# Nanobody substitutions against a CarD-like protein

The target is the CarD-like/TRCF RNAP-interacting domain-containing protein from Bacillales.

Target sequence: MFEIGDVVIYSEHGLCKIDDICKKELFGETRLYYVLHPLGEQTLKISTPVDGKKKRIMRTMNREEAVELMDVFGKPGIDWVDDPKHRARAYQALVQSGDRQKIAEVAGALMDKKLNTDQKIYDQDRKILNHVQSILFRELSMALGISIDEVADQVEERILAATPQ

Starting nanobody, numbered sequentially rather than by an antibody scheme: QVQLVESGGGLVQPGGSLRLSCAASGRIYDDDTTNWVRQPPGKGLEWVSGIENDEDSMTYADSVEGRFTIIRDNDKKMVYLQMTSLKTEDTAVYYCARTLGRFFIDRYEGQGTQVTVSS

Predicted structure:
Amino acid sequence: MFEIGDVVIYSEHGLCKIDDICKKELFGETRLYYVLHPLGEQTLKISTPVDGKKKRIMRTMNREEAVELMDVFGKPGIDWVDDPKHRARAYQALVQSGDRQKIAEVAGALMDKKLNTDQKIYDQDRKILNHVQSILFRELSMALGISIDEVADQVEERILAATPQ
Amino acid sequence: QVQLVESGGGLVQPGGSLRLSCAASGRIYDDDTTNWVRQPPGKGLEWVSGIENDEDSMTYADSVEGRFTIIRDNDKKMVYLQMTSLKTEDTAVYYCARTLGRFFIDRYEGQGTQVTVSS
């Protein structure tokens, strides 16, 4: 059970702060809800049930978990999908799962394409990449005790080192 | 393919209430996040609220938080937007849209439904 003021990881929204725990009535049913907002984004409010069926709220990563996640960028990622619309749907679904390994694999695939080609990436790819970088790098920064810029540098180094020549 | 039909808009005074409905046809709505977006007069699309496929997890823009409630009924293939304490700035055409989050709106909407909040 999380408490008001806790910093947690919420699904594809990344680090969030619990602002309130309150009862909400929907269709005559009363349930207890966490109310939270993403750190770094103050225009969004999230309400999720305390007793929800899916585990959308997780404790923050410890250092060991963050190190393991960093290793994802040094390994073969998910296969590239050539069709941009199919790729966007597939990658968006992986991000929405909230699974940090899958999110890192999406980020890795998109960063690899961006770093290793002279071609512009599609707008949908850029939007997905910007989103996953903005949340994932902050989570890693907090767990590793290094700056977001240092996280970005280490991720790029791992991707470039893994790229076949 | 998914077809989305919005309804329930109208003219209402400030402080009033409306409930918008979004009916989905075609395939099952289970794996997508459904969003309400709005287009105020002379402005671009503005995200309002989203609901996850589990019917219980909701997101809201700050501008509508506490006033609007999004509800999803997967059995009936319906999503609702219950609006209360309406303000003149809520005047817009409202659309429902499927997307995997507020960052990516993949529009399969109909003509939308007009909400006008005016004295």
């Amino acid at each position: 059970m999380f408490e008001i003021g806790d910093v947690v990881i919420y699904s594809e929204h990344g680090l969030c702060k619990i602002d309130d725990i309150c009862k909400k009535e929907l269709f005559g049913e009363t349930r207890l809800y966490y109310v939270l907002h993403p750190l770094g984004e103050q225009t969004l409010k999230i309400s999720t049930p305390v007793d929800g069926k899916k585990k959308r709220i997780m404790r923050t990563m410890n250092r060991e978990e963050a190190v393991e996640l960093m290793d994802v960028f040094g390994k073969p990622g998910i296969d590239w999908v050539d069709d941009p619309k199919h790729r966007a749907r597939a990658y968006q679904a992986l991000v929405q799962s909230g699974d940090r390994q899958k999110i890192a694999e999406v980020a890795g695939a998109l960063m690899d394409k961006k770093l290793n080609t002279d071609q512009k990436i599609y707008d949908q790819d850029r939007k997905i990449l910007n989103h996953v970088q903005s949340i994932l790098f902050r989570e890693l920064s907090m767990a590793l005790g290094i700056s977001i810029d240092e996280v970005a540098d280490q991720v790029e180094e791992r991707i470039l080192a893994a790229t076949p020549q | 393919q998914v077809q989305l039909v919005e309804s329930g808009g109208g003219l209402v005074q400030p402080g009033g209430s409306l409930r918008l409905s979004c009916a989905a046809s075609g395939r099952i709505y289970d794996d997508d996040t459904t969003n309400w977006v709005r287009q105020p007069p002379g402005k671009g699309l503005e995200w309002v609220s989203g609901i996850e496929n589990d019917e219980d997890s909701m997101t809201y823009a700050d501008s509508v938080e506490g006033r609007f409630t999004i509800i999803r009924d997967n059995d009936k293939k319906m999503v609702y937007l219950q609006m209360t304490s309406l303000k003149t700035e809520d005047t817009a055409v409202y659309y429902c849209a499927r997307t995997l989050g507020r960052f990516f709106i993949d529009r399969y909407e109909g003509q939308g439904t007009q909400v006008t909040v005016s004295s």

All structures and changes in binding here are computational predictions, not measurements.

## The CDR2 strand and the CDR3 loop

The first trial makes S57Y in the starting design, the initial baseline. In the binder's CDR2, Ser57 rests against target Thr48 and hydrogen-bonds to it. The takeaway for S57Y is that predicted binding deteriorates sharply. The variant has no reliable bound structure, but a likely explanation is that a tyrosine ring cannot fit where binder and target strands run close together.

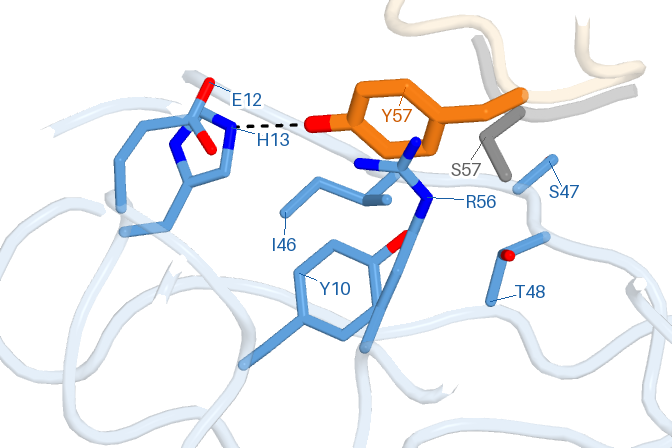
S57Y near target Tyr10, Ile46 and Thr48, with the old side chain gray, the new one orange and target residues blue. These views use one predicted model apiece and draw its polar contacts as dashes; only those that persist from model to model count as bonds in the text.

F103P changes a CDR3 phenylalanine that lies against target His131. Set against the baseline, this variant is predicted to bind more weakly. Its placement on the target is uncertain. Proline both removes the aromatic ring and restricts the loop's backbone, and either could contribute.

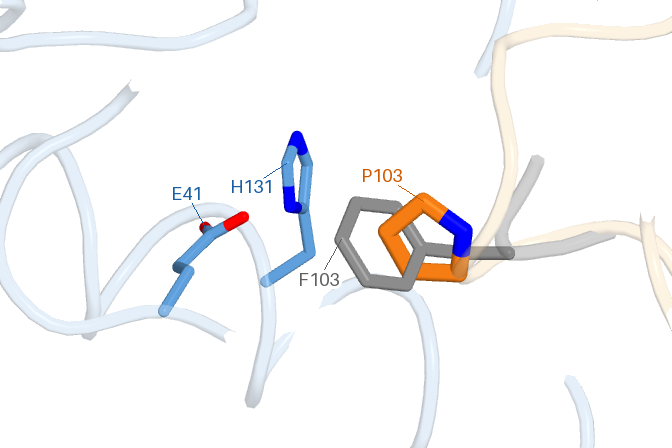
F103P beside target Glu41 and His131.

M58S shortens binder Met58, whose side chain touches target Leu26 and Tyr33 while its backbone pairs with that of target Ser47. Relative to the baseline, M58S is expected to bind far worse. No dependable complex emerges. Serine could still make the backbone hydrogen bond, so the loss probably reflects the missing nonpolar side chain.

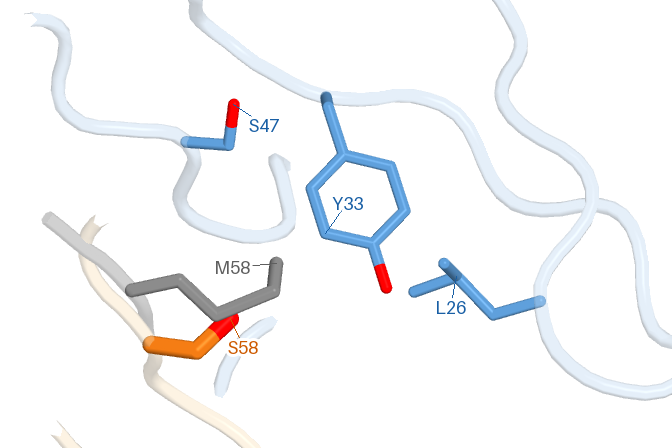
M58S with target Leu26, Tyr33 and Ser47.

S57T adds a methyl group to the serine that hydrogen-bonds to target Thr48. The upshot is that modelled binding deteriorates greatly. The variant cannot be placed with confidence. Since threonine retains a hydroxyl, the likely problem is a lack of room for its branch.

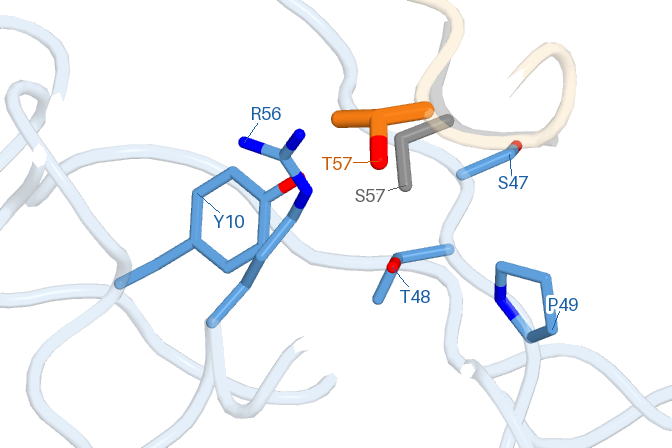
S57T laid onto the earlier design's pose, near target Tyr10, Ser47 and Thr48.

In CDR3, R102I replaces an arginine that forms a salt bridge with target Glu41 and leans on target Leu44. Compared with the baseline, the variant is predicted to bind much more weakly. Its contacts cannot be assigned, though a shorter side chain that branches near the backbone may fail to reach along this patch. The starting design remains the baseline.

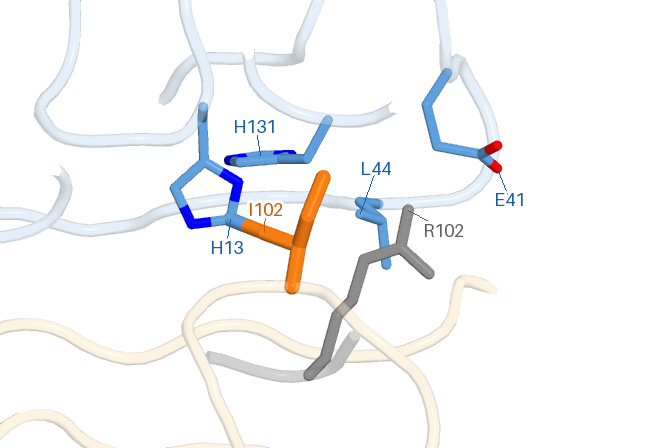
R102I among target His13, Glu41, Leu44 and His131.

## The acidic turn of CDR2

D56Q removes the charge from binder Asp56, which makes a salt bridge with target Arg31 and touches target Pro49. Relative to the baseline, D56Q is expected to bind better, and it is carried forward. Gln56 keeps the Pro49 contact and makes a backbone hydrogen bond with target Tyr33, while binder Glu52 gains a hydrogen bond to target Tyr10. The salt bridge seems dispensable, perhaps because a neutral residue eases repulsion within this very acidic turn.

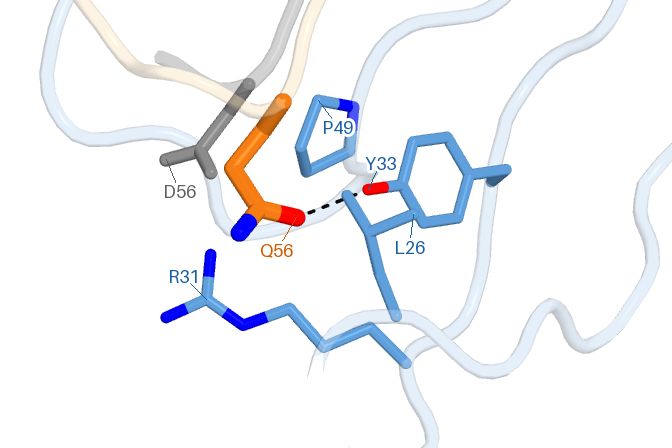
D56Q with target Leu26, Arg31, Tyr33 and Pro49.

Next door, E55D shortens a glutamate that has no consistent contact with the target. The takeaway is that predicted binding improves, making E55D/D56Q the baseline. Asp55 forms a salt bridge with target Arg56 and a backbone hydrogen bond with target Arg31, suggesting that the shorter side chain positions its charge better. Other contacts shift too: binder Asp62 gains a salt bridge with target Lys45, while binder Glu52 loses target Tyr10 and binder Gln56 leaves target Pro49.

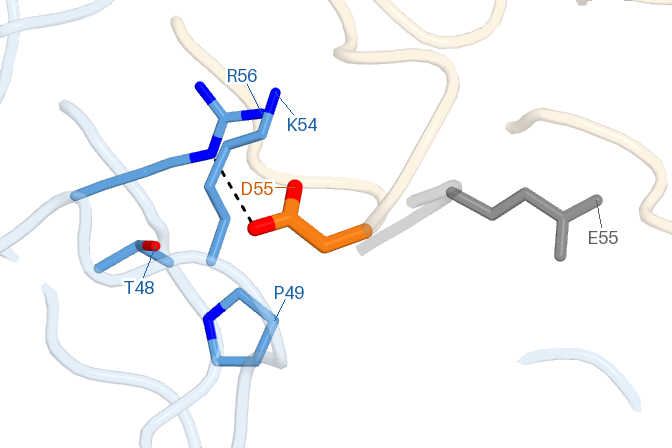
E55D near target Pro49, Lys54 and Arg56, with the old binder laid onto the new pose.

## CDR3 between the target's strands and helices

R102L replaces binder Arg102, which in this baseline rests on target Leu44. Versus the baseline, the variant is computed to bind more weakly. Leu102 instead touches target Glu12, His13 and His131, and these contacts apparently do not make up for leaving Leu44.

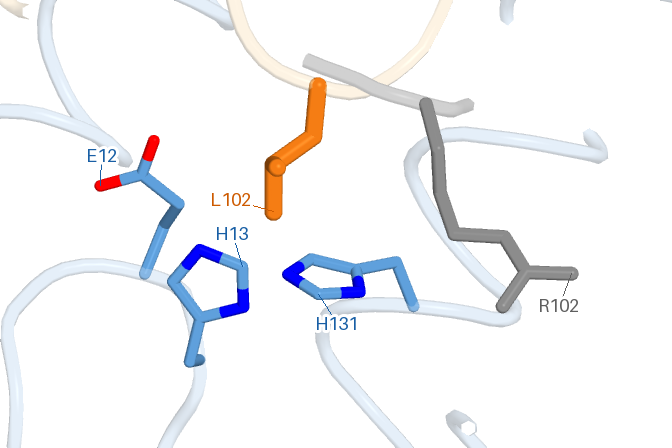
R102L with target Glu12, His13 and His131, the old binder laid onto the new pose.

L100I moves the branch point of a leucine that lies against target Gln92 and Gln96. Relative to the baseline, L100I is expected to bind about the same, and it is not kept. Ile100 retains both contacts and adds target Ala93, while binder Ile71 picks up target Leu26. This helical surface seems to accept either aliphatic shape.

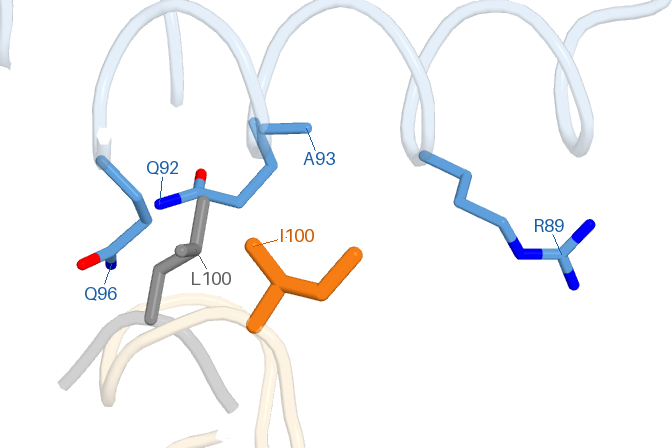
L100I against target Arg89, Gln92, Ala93 and Gln96.

## Packing and charge around CDR2 and CDR3

M58Q puts an amide in place of binder Met58, which now touches target Lys24, Tyr33 and Ser47. The result is that modelled binding deteriorates. Gln58 holds on to Ser47, including the backbone pairing, but loses Lys24 and Tyr33. The links from binder Asp55 to target Arg31 and binder Asp62 to target Lys45 also go. Similar length appears insufficient when the tip is polar.

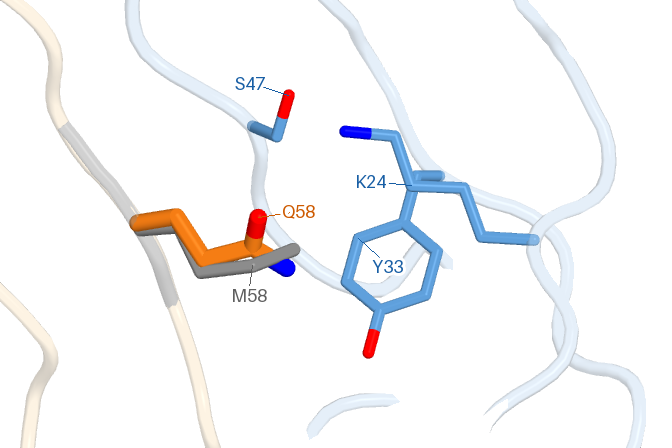
M58Q beside target Lys24, Tyr33 and Ser47.

E52T neutralizes a CDR2 glutamate that forms a salt bridge with target Arg56 but also sits near the like charge of target Glu12. Against the baseline, this variant is predicted to bind more weakly. Thr52 touches Arg56 without the salt bridge and, among other shifts, target Lys45 trades its salt bridge with binder Asp62 for one with binder Glu65. Losing the charge pair at position 52 may cost more than relieving the repulsion gains.

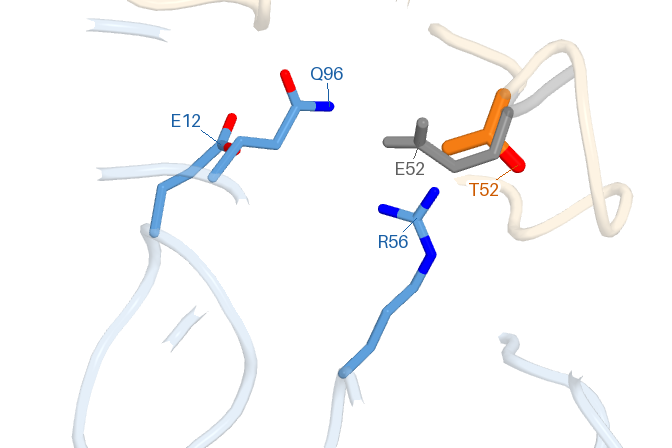
E52T with target Glu12, Arg56 and Gln96.

F103A strips away the CDR3 ring that meets target His131. Relative to the baseline, F103A is expected to bind worse. Ala103 still touches His131, and contacts rearrange elsewhere: binder Tyr29 and Asp32 engage target Arg89, while binder Asp73 leaves target Phe27. Together with the proline result, this suggests that the ring's broad surface matters.

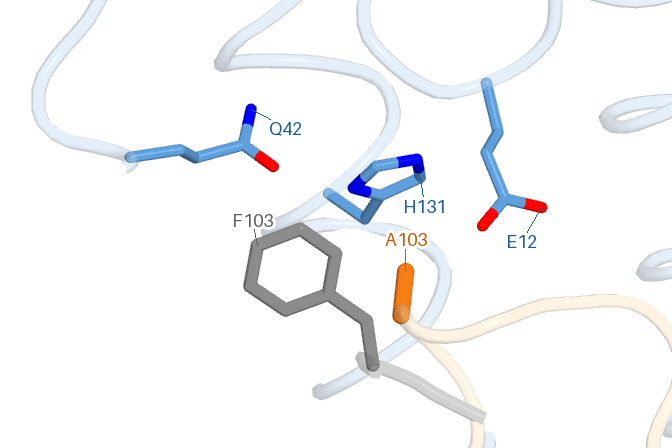
F103A near target Glu12, Gln42 and His131.

E52K reverses the charge of binder Glu52, the residue paired with target Arg56 and close to target Glu12. Here, predicted binding holds roughly steady, and the baseline is unchanged. Lys52 forms a salt bridge with Glu12 and now has Arg56 as its like-charged neighbor. The two arrangements plausibly balance, as each combines an attraction with a repulsion.

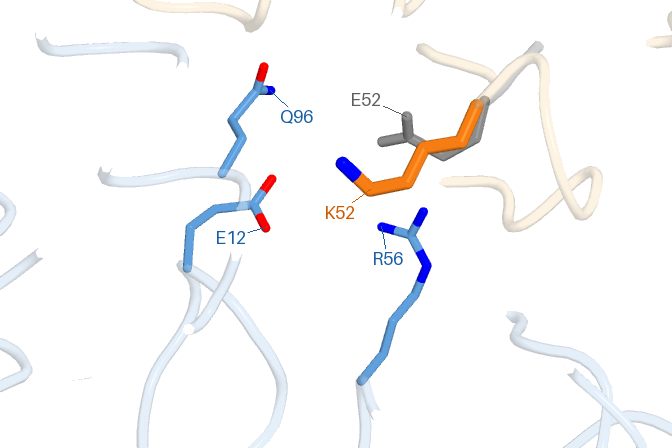
E52K with target Glu12, Arg56 and Gln96.

E52D keeps the acid that pairs with target Arg56 but shortens its reach. The variant and the baseline are modelled as binding about equally, so Glu52 stays. Asp52 forms salt bridges with target Lys54 and Arg56 and avoids target Glu12. However, binder Asp54 and Asp62 lose their bridges to target Arg56 and Lys45 respectively, which may cancel the gain.

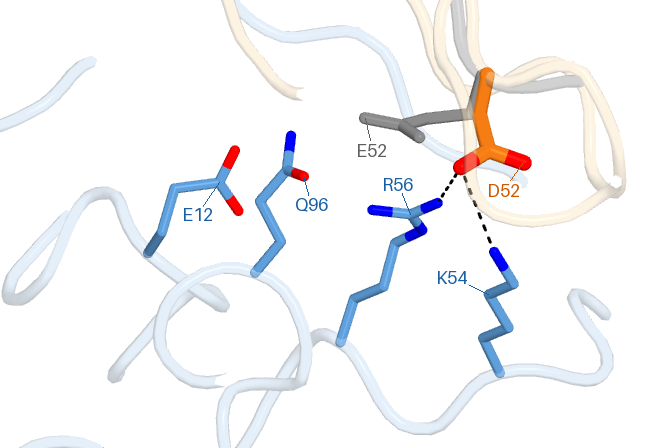
E52D among target Glu12, Lys54, Arg56 and Gln96.

M58V puts a short, branched hydrophobe where methionine extends to target Lys24 and Tyr33. Relative to the baseline, M58V is predicted to bind worse. Val58 preserves the backbone bond with target Ser47 but trades Lys24 and Tyr33 for target Phe27. That ring also meets binder Ile51 and Gln56 instead of binder Ile71 and Asp73. Position 58 thus seems to need reach as well as nonpolar character.

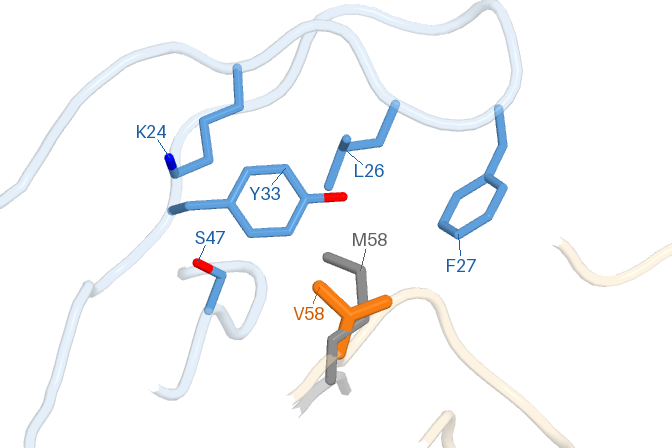
M58V with target Lys24, Phe27, Tyr33 and Ser47.

S57W introduces an indole where serine hydrogen-bonds to target Thr48. The takeaway is that computed binding deteriorates severely. No trustworthy bound arrangement is found, as with tyrosine and threonine, which points to a site with little spare room.

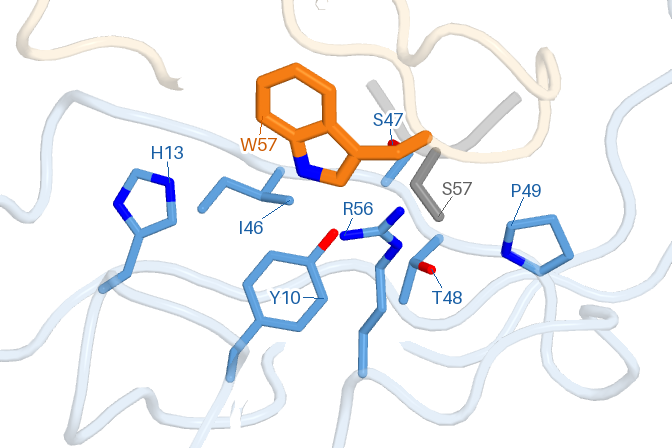
S57W near target Tyr10, His13, Ile46 and Thr48.

Q56M replaces binder Gln56, which in this baseline only grazes target Leu26, Tyr33 and Ser47. Variant and baseline are expected to bind about the same, and glutamine is retained. Met56 makes a backbone hydrogen bond with target Tyr33, while binder Asp62 loses its salt bridge with target Lys45. Either flexible, neutral side chain seems adequate here.

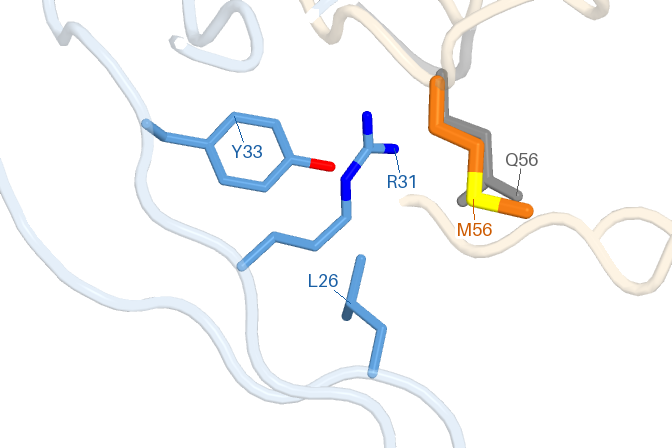
Q56M beside target Leu26, Arg31 and Tyr33.

R102Y places an aromatic ring where the CDR3 arginine leans on target Leu44. Relative to the baseline, R102Y is predicted to bind better, and it is kept. Tyr102 maintains the Leu44 contact, adds target Gln42 and hydrogen-bonds to the backbone of target Thr43. Like arginine, and unlike leucine or isoleucine, tyrosine offers an extended surface with a polar tip, which probably suits this edge of the target.

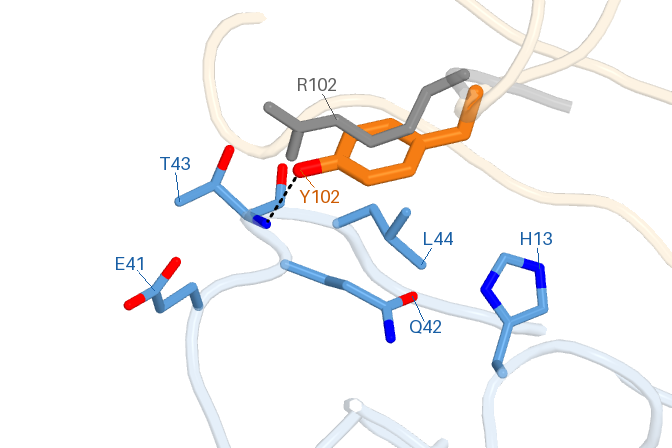
R102Y with target Glu41, Gln42, Thr43 and Leu44.

## The whole interface

The best design overall is E55D/D56Q/R102Y. Its modelled interface is confident, and it is predicted to bind far better than the starting nanobody.

Final sequence: QVQLVESGGGLVQPGGSLRLSCAASGRIYDDDTTNWVRQPPGKGLEWVSGIENDDQSMTYADSVEGRFTIIRDNDKKMVYLQMTSLKTEDTAVYYCARTLGYFFIDRYEGQGTQVTVSS

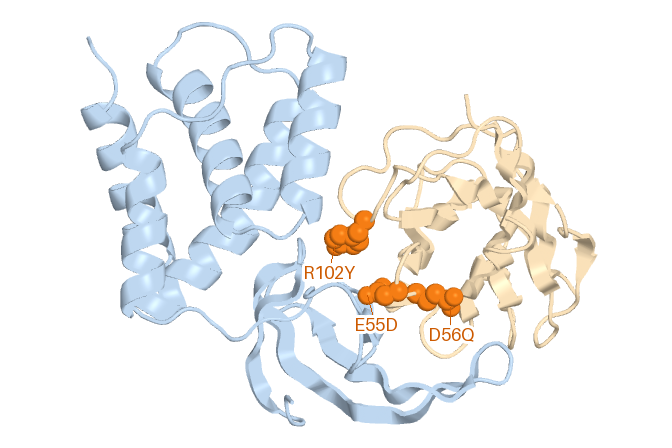
The final complex, with the target pale blue, the binder pale orange and the E55D/D56Q/R102Y side chains as orange spheres.

The predictions favor a binder that runs alongside the target's strand, with binder Met58, Tyr60 and Asp62 making backbone hydrogen bonds to target Ser47, Lys45 and Thr43. Along this stretch, they favor a small serine at binder position 57 and a long, nonpolar methionine at 58. Extra bulk at 57, even a methyl group, is best avoided, as are short or polar replacements at 58.

In the binder's CDR2 turn, the predictions prefer aspartate at 55, facing target Arg56, and a neutral glutamine or methionine at 56. Binder position 52 accepts either charge, apparently because the target offers a partner for each, whereas neutral threonine fares worse.

In CDR3, they favor tyrosine at 102 against target Gln42 to Leu44 and phenylalanine at 103 against target His131, with either leucine or isoleucine at 100. Branched aliphatic residues at 102 and loss of the ring at 103 both weaken predicted binding.